# Substitutions in a minibinder directed at a Rap1a immunity protein domain

The surface covered by the binder consisted of a largely hydrophobic helical patch, with polar and charged loop residues along its rim. It belonged to a Rap1a immunity protein domain-containing protein, and the binder was a miniprotein of 77 residues.

Target sequence: MKKLLAALLFAASAASAQVTGNTLLDNIESNEYMLKSHALGYITGIFQFTRGTAHCSPDGVTFGQARDVVHNYLKIEPKYRHLDGYVIVVVVFGATWPCKGQI

Starting binder sequence: SEAIRRALLSNPEVMESFADVLEMYHDLTGAFSPGEVRLIRESRRDPELRRELVDYFLRSPLGGRLAEIVVSISEAQ

In silico complex, binder last:
């Protein structure tokens, strides 16, 4: 009984820890302020953390612009929405603003 | 690196994610040749081609960076 309940709690925790492209898209488009703010914080955190390494956006790019680039891609291309949200965001930024010496 | 290569070849889910990331990058940028795209797609169905895919793409800085992103996420979960 206790071990069965503990296993169910661990499984639920593991499932809820992953942000996918589907989850991220839903949060960007949500009418709930908290979900929208979470999505913006998620995207802008990755944008700032990976600047100069995974992407080389110009100084004038705003956080709203970074969110809009991710949002447009997720809306237009459903093929990869099942992937981890971090992977999608980093790949989109690197493709949009490649660093010198990439391809 | 040898650690990234081992992680990709030992975990089919990580390998599938790498193939997905390579195709996603190509869809966004047009970066890969038709032969490279064919290798990516055929490796999904042919385990012998998966080693060739990994060894081919890890030679390039781009392939290495994409592999590192995928492997780092799999290890964080």
């Amino acid at each position: 009984m206790k071990k069965l309940l503990a296993a169910l709690l661990f499984a639920a925790s593991a499932a809820s820890a992953q942000v996918t492209g589907n989850t991220l898209l839903d949060n960007i488009e949500s009418n709930e302020y908290m979900l929208k703010s979470h999505a913006l914080g998620y995207i802008t955190g990755i944008f700032q953390f990976t600047r100069g390494t995974a992407h080389c956006s110009p100084d004038g790019v705003t956080f709203g612009q970074a969110r809009d680039v991710v949002h447009n891609y997720l809306k237009i291309e459903p093929k990869y929405r099942h992937l981890d949200g971090y992977v999608i965001v980093v790949v989109v930024f690197g493709a949009t603003w490649p660093c010198k010496g990439q391809i | 690196s040898e650690a990234i290569r081992r992680a990709l070849l030992s975990n089919p889910e990580v390998m599938e994610s790498f193939a997905d990331v390579l195709e996603m990058y190509h869809d966004l940028t047009g970066a890969f040749s038709p032969g490279e795209v064919r290798l990516i797609r055929e490796s999904r169905r042919d385990p012998e081609l998966r080693r060739e895919l990994v060894d081919y793409f890890l030679r390039s800085p781009l392939g290495g960076r994409l592999a590192e992103i995928v492997v780092s996420i799999s290890e964080a979960q």

Helix 2 of the binder lay against target Tyr73, Ile88, Val91, Val92 and Ala95, and reached the loop bearing Tyr80, His82 and Leu83. Helix 5 covered target Asp84, Tyr86, Val87 and Val90 and touched Gln102. All structures and binding effects described here were estimated by computation and would need to be confirmed by experiment.

Each mutant was made from, and compared with, the parent sequence, meaning the best design up to that point. Substitutions always refer to the binder.

## p.Met24Thr and p.Tyr25Trp

These substitutions altered neighbors in helix 2. Met24 had rested against target Tyr73, Tyr80, Ile88 and Val91, with a backbone hydrogen bond to Tyr80, while Tyr25 lay on Val91 and Ala95. Predicted affinity fell sharply, and the parent was kept.

The binder shifted on the target. Thr24 reached only Tyr80 and Val91, and Trp25 met Gly94 in place of Ala95. Short, branched threonine probably could not fill the space occupied by methionine, although the larger indole ring may also have displaced the helix.

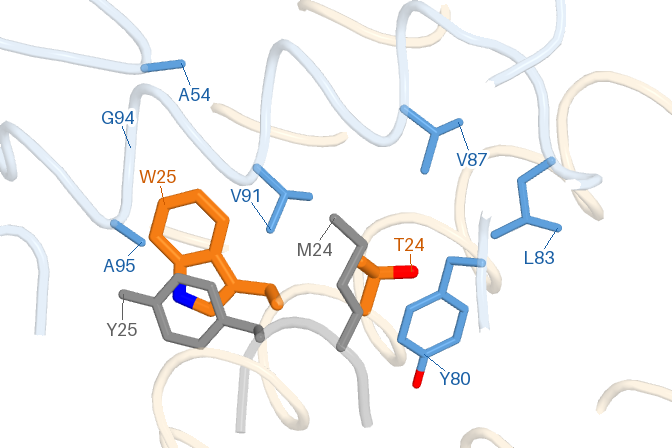
Close-up of p.Met24Thr and p.Tyr25Trp, with old side chains in gray, new ones in orange and target residues, including Tyr80, Val91, Gly94 and Ala95, in blue. Dashes in these pictures mark polar contacts in a single prediction; the description keeps to bonds found in a majority of the models.

## p.Leu28Met and p.Gln77Thr

Leu28, in helix 2, had contacted target Tyr73, Val92 and Ala95, and the terminal Gln77 had formed a hydrogen bond with target Asp84. The pair was predicted to be tolerated but offered no clear gain, so it was not adopted.

Met28 kept the same partners, as suits a flexible hydrophobic residue of similar volume. Thr77 made no lasting contact, and binder Asp20 lost its hydrogen bond to target His82. Neither polar link appeared to be essential.

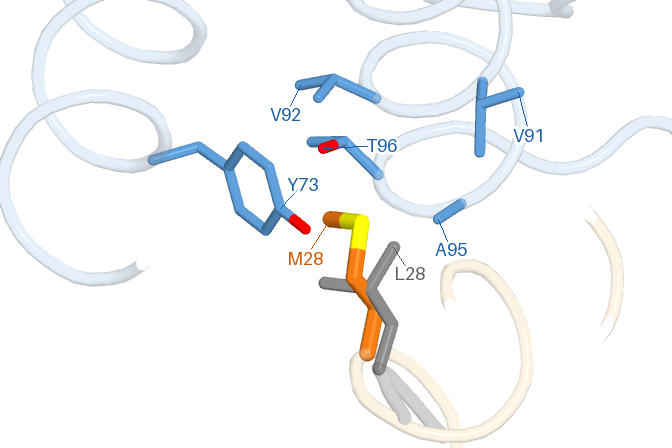
The p.Leu28Met substitution beside target Tyr73, Val92 and Ala95.

## p.Glu23Arg and p.Ala31Gly

Glu23, in helix 2, had only grazed target Lys79 and Tyr80, while the loop residue Ala31 had no persistent partner. Computed binding went down, and the parent was retained.

Arg23 brushed Tyr80 alone, and Gly31 remained out of contact. Nearby, binder Met24 lost its backbone hydrogen bond and Tyr25 left target Ala95. A positive charge near Lys79 or a more flexible loop could have unsettled helix 2, but the two effects were not separated.

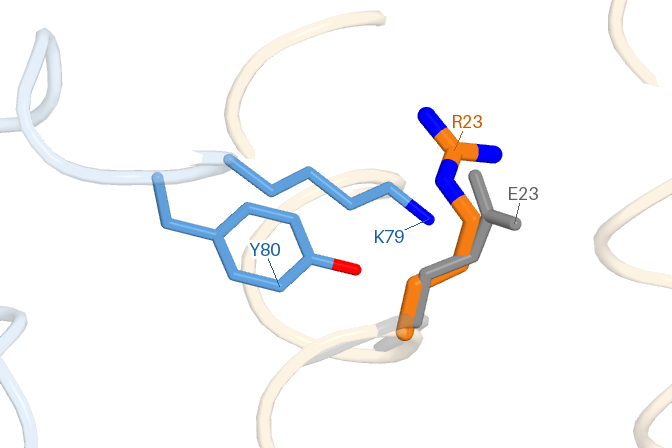
The p.Glu23Arg substitution near target Lys79 and Tyr80.

## p.Leu28Asp

This mutant placed an acidic side chain where leucine had nestled among target Tyr73, Val92 and Ala95. It was predicted to be severely damaging and was discarded.

No reliable bound arrangement was obtained. A carboxylate pays heavily for leaving water, and this mostly nonpolar site probably offered little in return. Together with the tolerance of methionine, the result suggested that position 28 needed a hydrophobic residue.

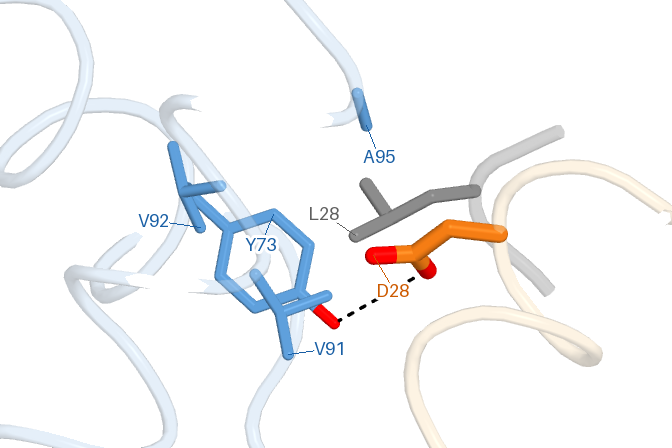
The p.Leu28Asp substitution with target Tyr73, Val91, Val92 and Ala95.

## p.Leu28Ser and p.Ile73Val

Leu28 was again replaced at its site by target Tyr73, Val92 and Ala95, together with Ile73 of helix 5, which had covered target Asp84, Tyr86 and Val87. The combination was computed to be highly unfavorable, leaving the parent unchanged.

Val73 preserved all the partners of isoleucine, whereas Ser28 only skimmed Tyr73 and Ala95. Lost hydrophobic packing at position 28 was therefore the likelier cause, although neither substitution was tested alone.

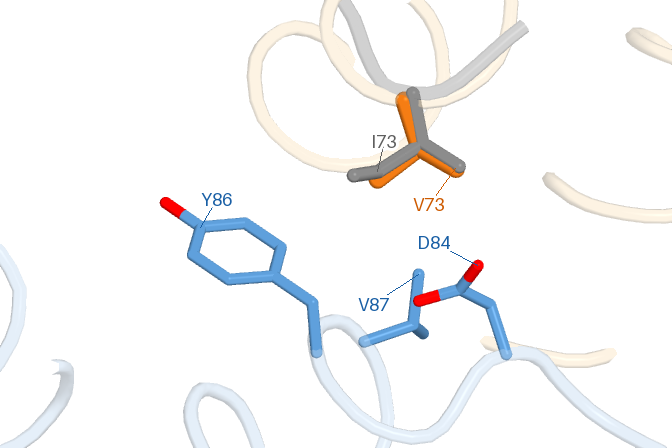
The p.Ile73Val substitution facing target Asp84, Tyr86 and Val87.

## p.Arg65Thr and p.Ile73Ala

Both substitutions lay in helix 5, where Arg65 had leaned on target Gln102 and Ile73 on Asp84, Tyr86 and Val87. Predicted affinity rose, and this mutant became the parent sequence.

Thr65 formed a hydrogen bond with Gln102, while Ala73 touched only Asp84. Shorter side chains may have let the helix settle more comfortably, and threonine has less flexibility to lose on binding than arginine. The gain could not be assigned to either substitution.

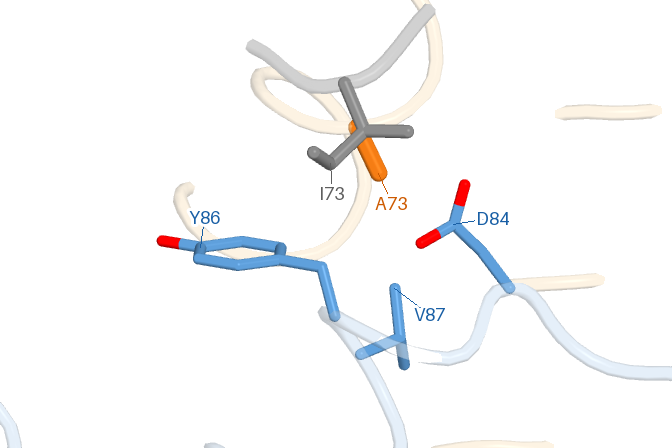
The p.Ile73Ala substitution beside target Asp84, Tyr86 and Val87.

## p.Ile69Ala

Ile69, midway along the same face of helix 5, had been in contact with target Val87 and Val90. Its replacement by alanine was predicted to be advantageous and was carried forward.

Ala69 lay against Tyr86 and Val90, binder Val21 gained contact with target Val87, and the hydrogen bond from Thr65 to Gln102 disappeared. Isoleucine had perhaps been too bulky for close approach of the helices. Alanine also favors helical structure, which may have contributed.

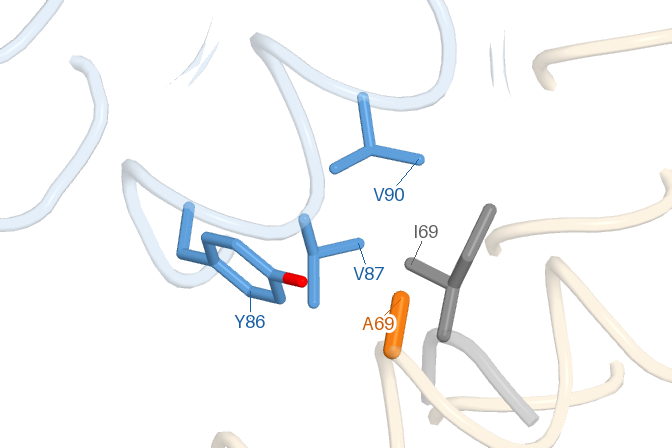
The p.Ile69Ala substitution with target Tyr86, Val87 and Val90.

## p.Asp27Tyr

In the new parent, Asp27 of helix 2 formed a salt bridge with target Lys79 and a hydrogen bond with Tyr80. With tyrosine in its place, computed binding went down steeply, and aspartate was retained.

Tyr27 lay against target Glu77 and Tyr80 and formed a hydrogen bond with Glu77, but both original polar interactions were gone. The neutral ring apparently could not substitute for a compact carboxylate paired with the lysine.

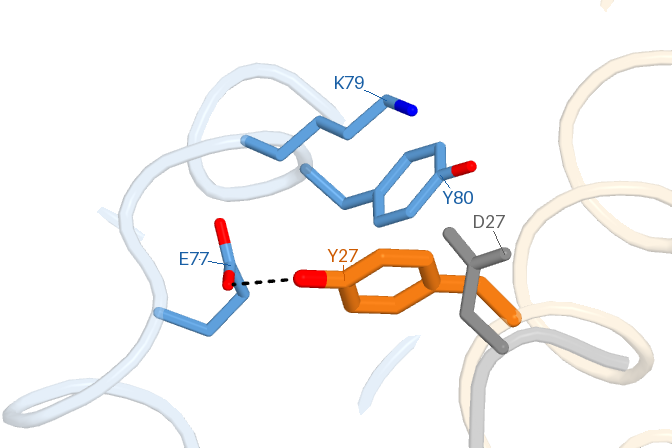
The p.Asp27Tyr substitution among target Glu77, Lys79 and Tyr80.

## p.Glu23Asp and p.Ser60Asn

Glu23 had made only glancing contact with target Tyr80, as had Ser60, just before helix 5, with target Gln102. The mutant was far inferior by the computed score and was set aside.

Both new residues kept the same marginal contacts, which left the result unexplained. Effects within the binder were possible, since aspartate supports a helix less well than glutamate, and serine often caps the start of one.

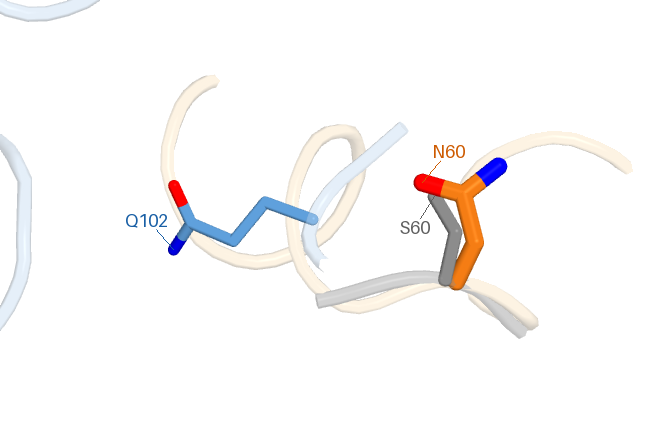
The p.Ser60Asn substitution near target Gln102.

## p.Leu62Val and p.Gly64Arg

Leu62, early in helix 5, had touched target Gln102 and Ile103 and shared a main-chain hydrogen bond with Gln102. Gly64 had no regular partner. Predicted affinity was essentially unchanged, and the parent stood.

Val62 retained only the packing against Gln102, and Arg64 did not engage the target. This edge of the interface seemed forgiving, unless a loss at one position was offset at the other.

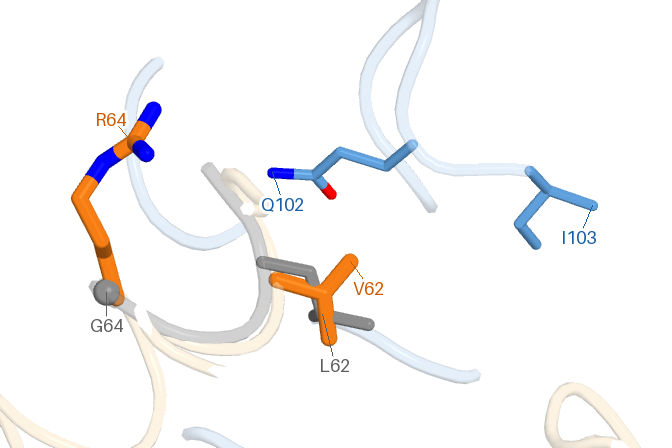
The p.Leu62Val and p.Gly64Arg substitutions, with target Gln102 and Ile103.

## p.Met24Lys and p.Val70Ile

Met24 had filled the site lined by target Tyr73, Tyr80, Ile88 and Val91, and Val70 of helix 5 had touched target Val87. These substitutions were predicted to be very damaging and were not kept.

The complex could not be modelled with confidence. Lysine has roughly the reach of methionine, but would bring a charge into hydrophobic surroundings. That was the more plausible cause, although crowding by Ile70 could not be excluded.

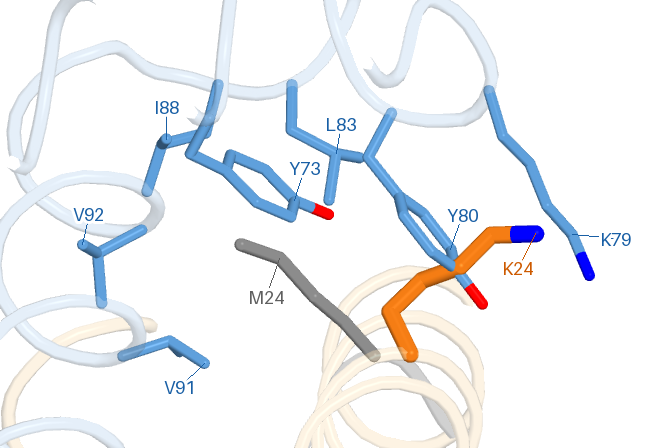
The p.Met24Lys substitution, overlaid on the parent's pose, with target Tyr73, Tyr80, Ile88 and Val91.

## p.Ser17Glu

Ser17, in helix 2, had no sustained contact with the target. Glutamate was computed to be neutral in effect, so the parent was kept.

Glu17 likewise found no partner. Its charge probably remained in solvent, where it would neither help nor hinder association.

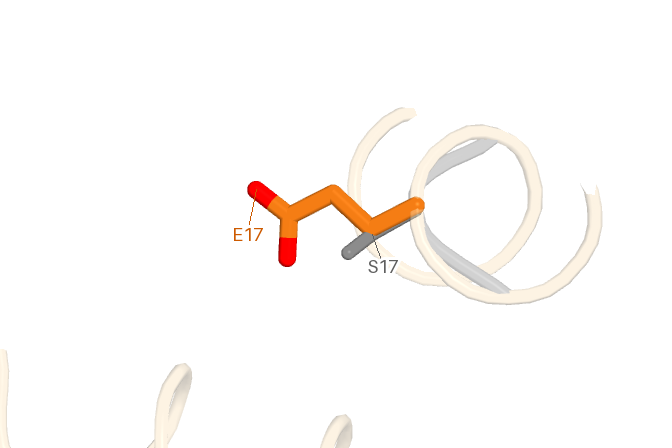
The p.Ser17Glu substitution, with no target residue close enough to be drawn.

## p.Asp27Glu and p.Thr65Ser

Asp27 had engaged target Lys79 and Tyr80, and Thr65 by now rested on target Ala54. Predicted affinity fell with these conservative substitutions, and neither was adopted.

Glu27 preserved both the salt bridge and the hydrogen bond. Ser65 left Ala54 and only brushed Thr53 and Gln102, while binder Asp20 and Val21 lost contact with target Leu83 and Val87, respectively. Either removal of the threonine methyl group or a small displacement by the longer acid could have been responsible.

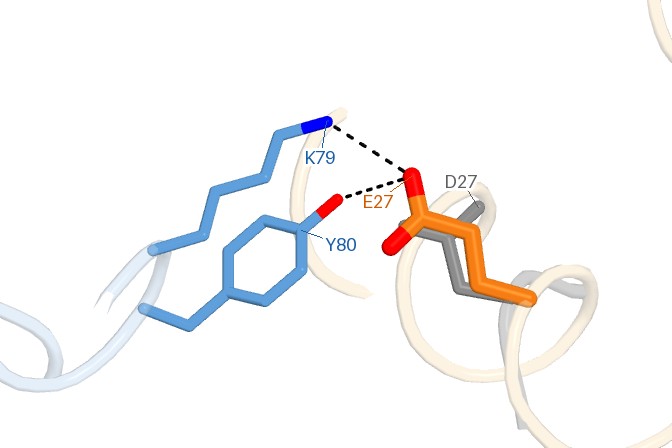
The p.Asp27Glu substitution facing target Lys79 and Tyr80.

## p.Glu23Ile and p.Pro61Lys

Glu23 had lain at the fringe of target Tyr80, and Pro61, at the start of helix 5, against target Gln102. Computed binding went down markedly, so the parent was retained.

Ile23 remained peripheral, and Lys61 made only faint contact with target Gly52, Thr53 and Gln102. Proline may have provided both a packing surface and a rigid start to the helix. However, every mutant lacking Glu23 had fared poorly, always with a second substitution, so that residue may also have mattered.

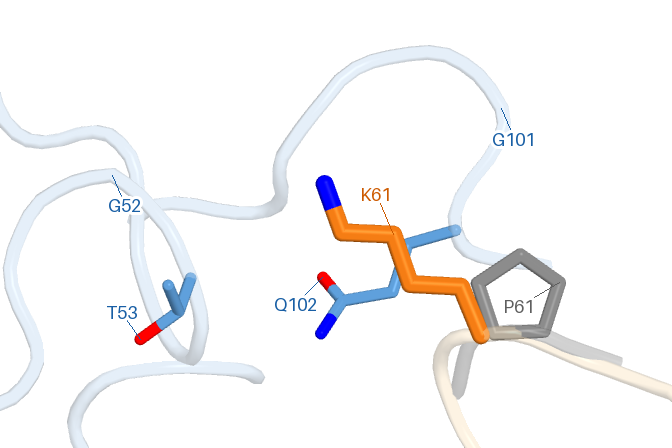
The p.Pro61Lys substitution near target Gly52, Thr53, Gly101 and Gln102.

## p.Thr65Tyr

This substitution exchanged the threonine resting on target Ala54 for a large aromatic residue. It was computed to be unfavorable and was not carried forward.

Tyr65 also contacted Ala54 but gained no further partner, so the contacts offered no clear explanation. The ring may simply have fitted less well into a site suited to a compact side chain.

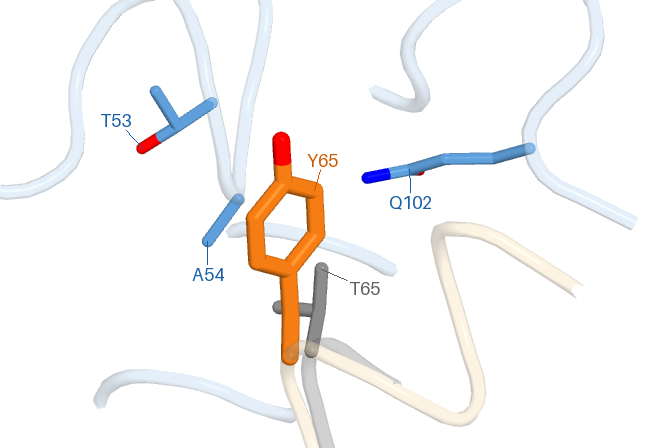
The p.Thr65Tyr substitution with target Thr53, Ala54 and Gln102.

## p.Val21Ala and p.Leu66Ile

Val21 of helix 2 had contacted target Val87, while Leu66 of helix 5 had scarcely reached target Val91. The mutant was superior by the computed score and replaced the parent sequence.

Ala21 sat lightly by Leu83, Val87 and Val91, Ile66 now pressed against Val91, and binder Asp20 gained contact with target Tyr80. Trimming one side chain and reshaping the other may have improved the fit over the target helix, but their individual contributions remained unknown.

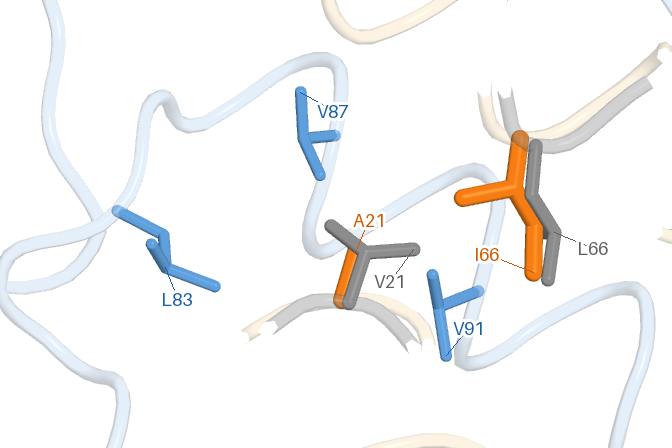
The p.Val21Ala and p.Leu66Ile substitutions beside target Leu83, Val87 and Val91.

## The resulting design and the preferences of the target

The best design carried p.Val21Ala, p.Arg65Thr, p.Leu66Ile, p.Ile69Ala and p.Ile73Ala. Its predicted binding was far better than that of the starting binder, and its interface was modelled with confidence.

Final binder sequence: SEAIRRALLSNPEVMESFADALEMYHDLTGAFSPGEVRLIRESRRDPELRRELVDYFLRSPLGGTIAEAVVSASEAQ

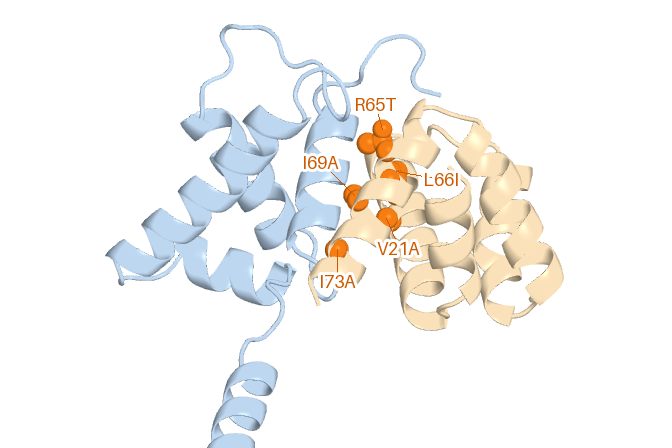
The whole final complex, with the target in pale blue, the binder in pale orange and side chains that differ from the start as orange spheres.

On helix 2, the predictions favored sizeable hydrophobic anchors: methionine at position 24, against target Tyr73, Tyr80, Ile88 and Val91, and leucine or methionine at position 28, against Tyr73 and Ala95. Tyr25 extended this patch over Val91 and Ala95. At the rim, they favored an acid at position 27, with aspartate pairing with target Lys79 and Tyr80.

On helix 5, the predictions favored compact residues. The clearest case was alanine at position 69, facing target Tyr86 and Val90. Thr65 by target Ala54, Ile66 by Val91 and Ala73 by Asp84 were favored as members of pairs, as was Ala21 on helix 2.

The predictions argued against charged or small polar residues at positions 24 and 28, tyrosine at 27 or 65, and isoleucine at 69. They also advised caution in replacing Glu23, Ser60 or Pro61, whose roles were never isolated.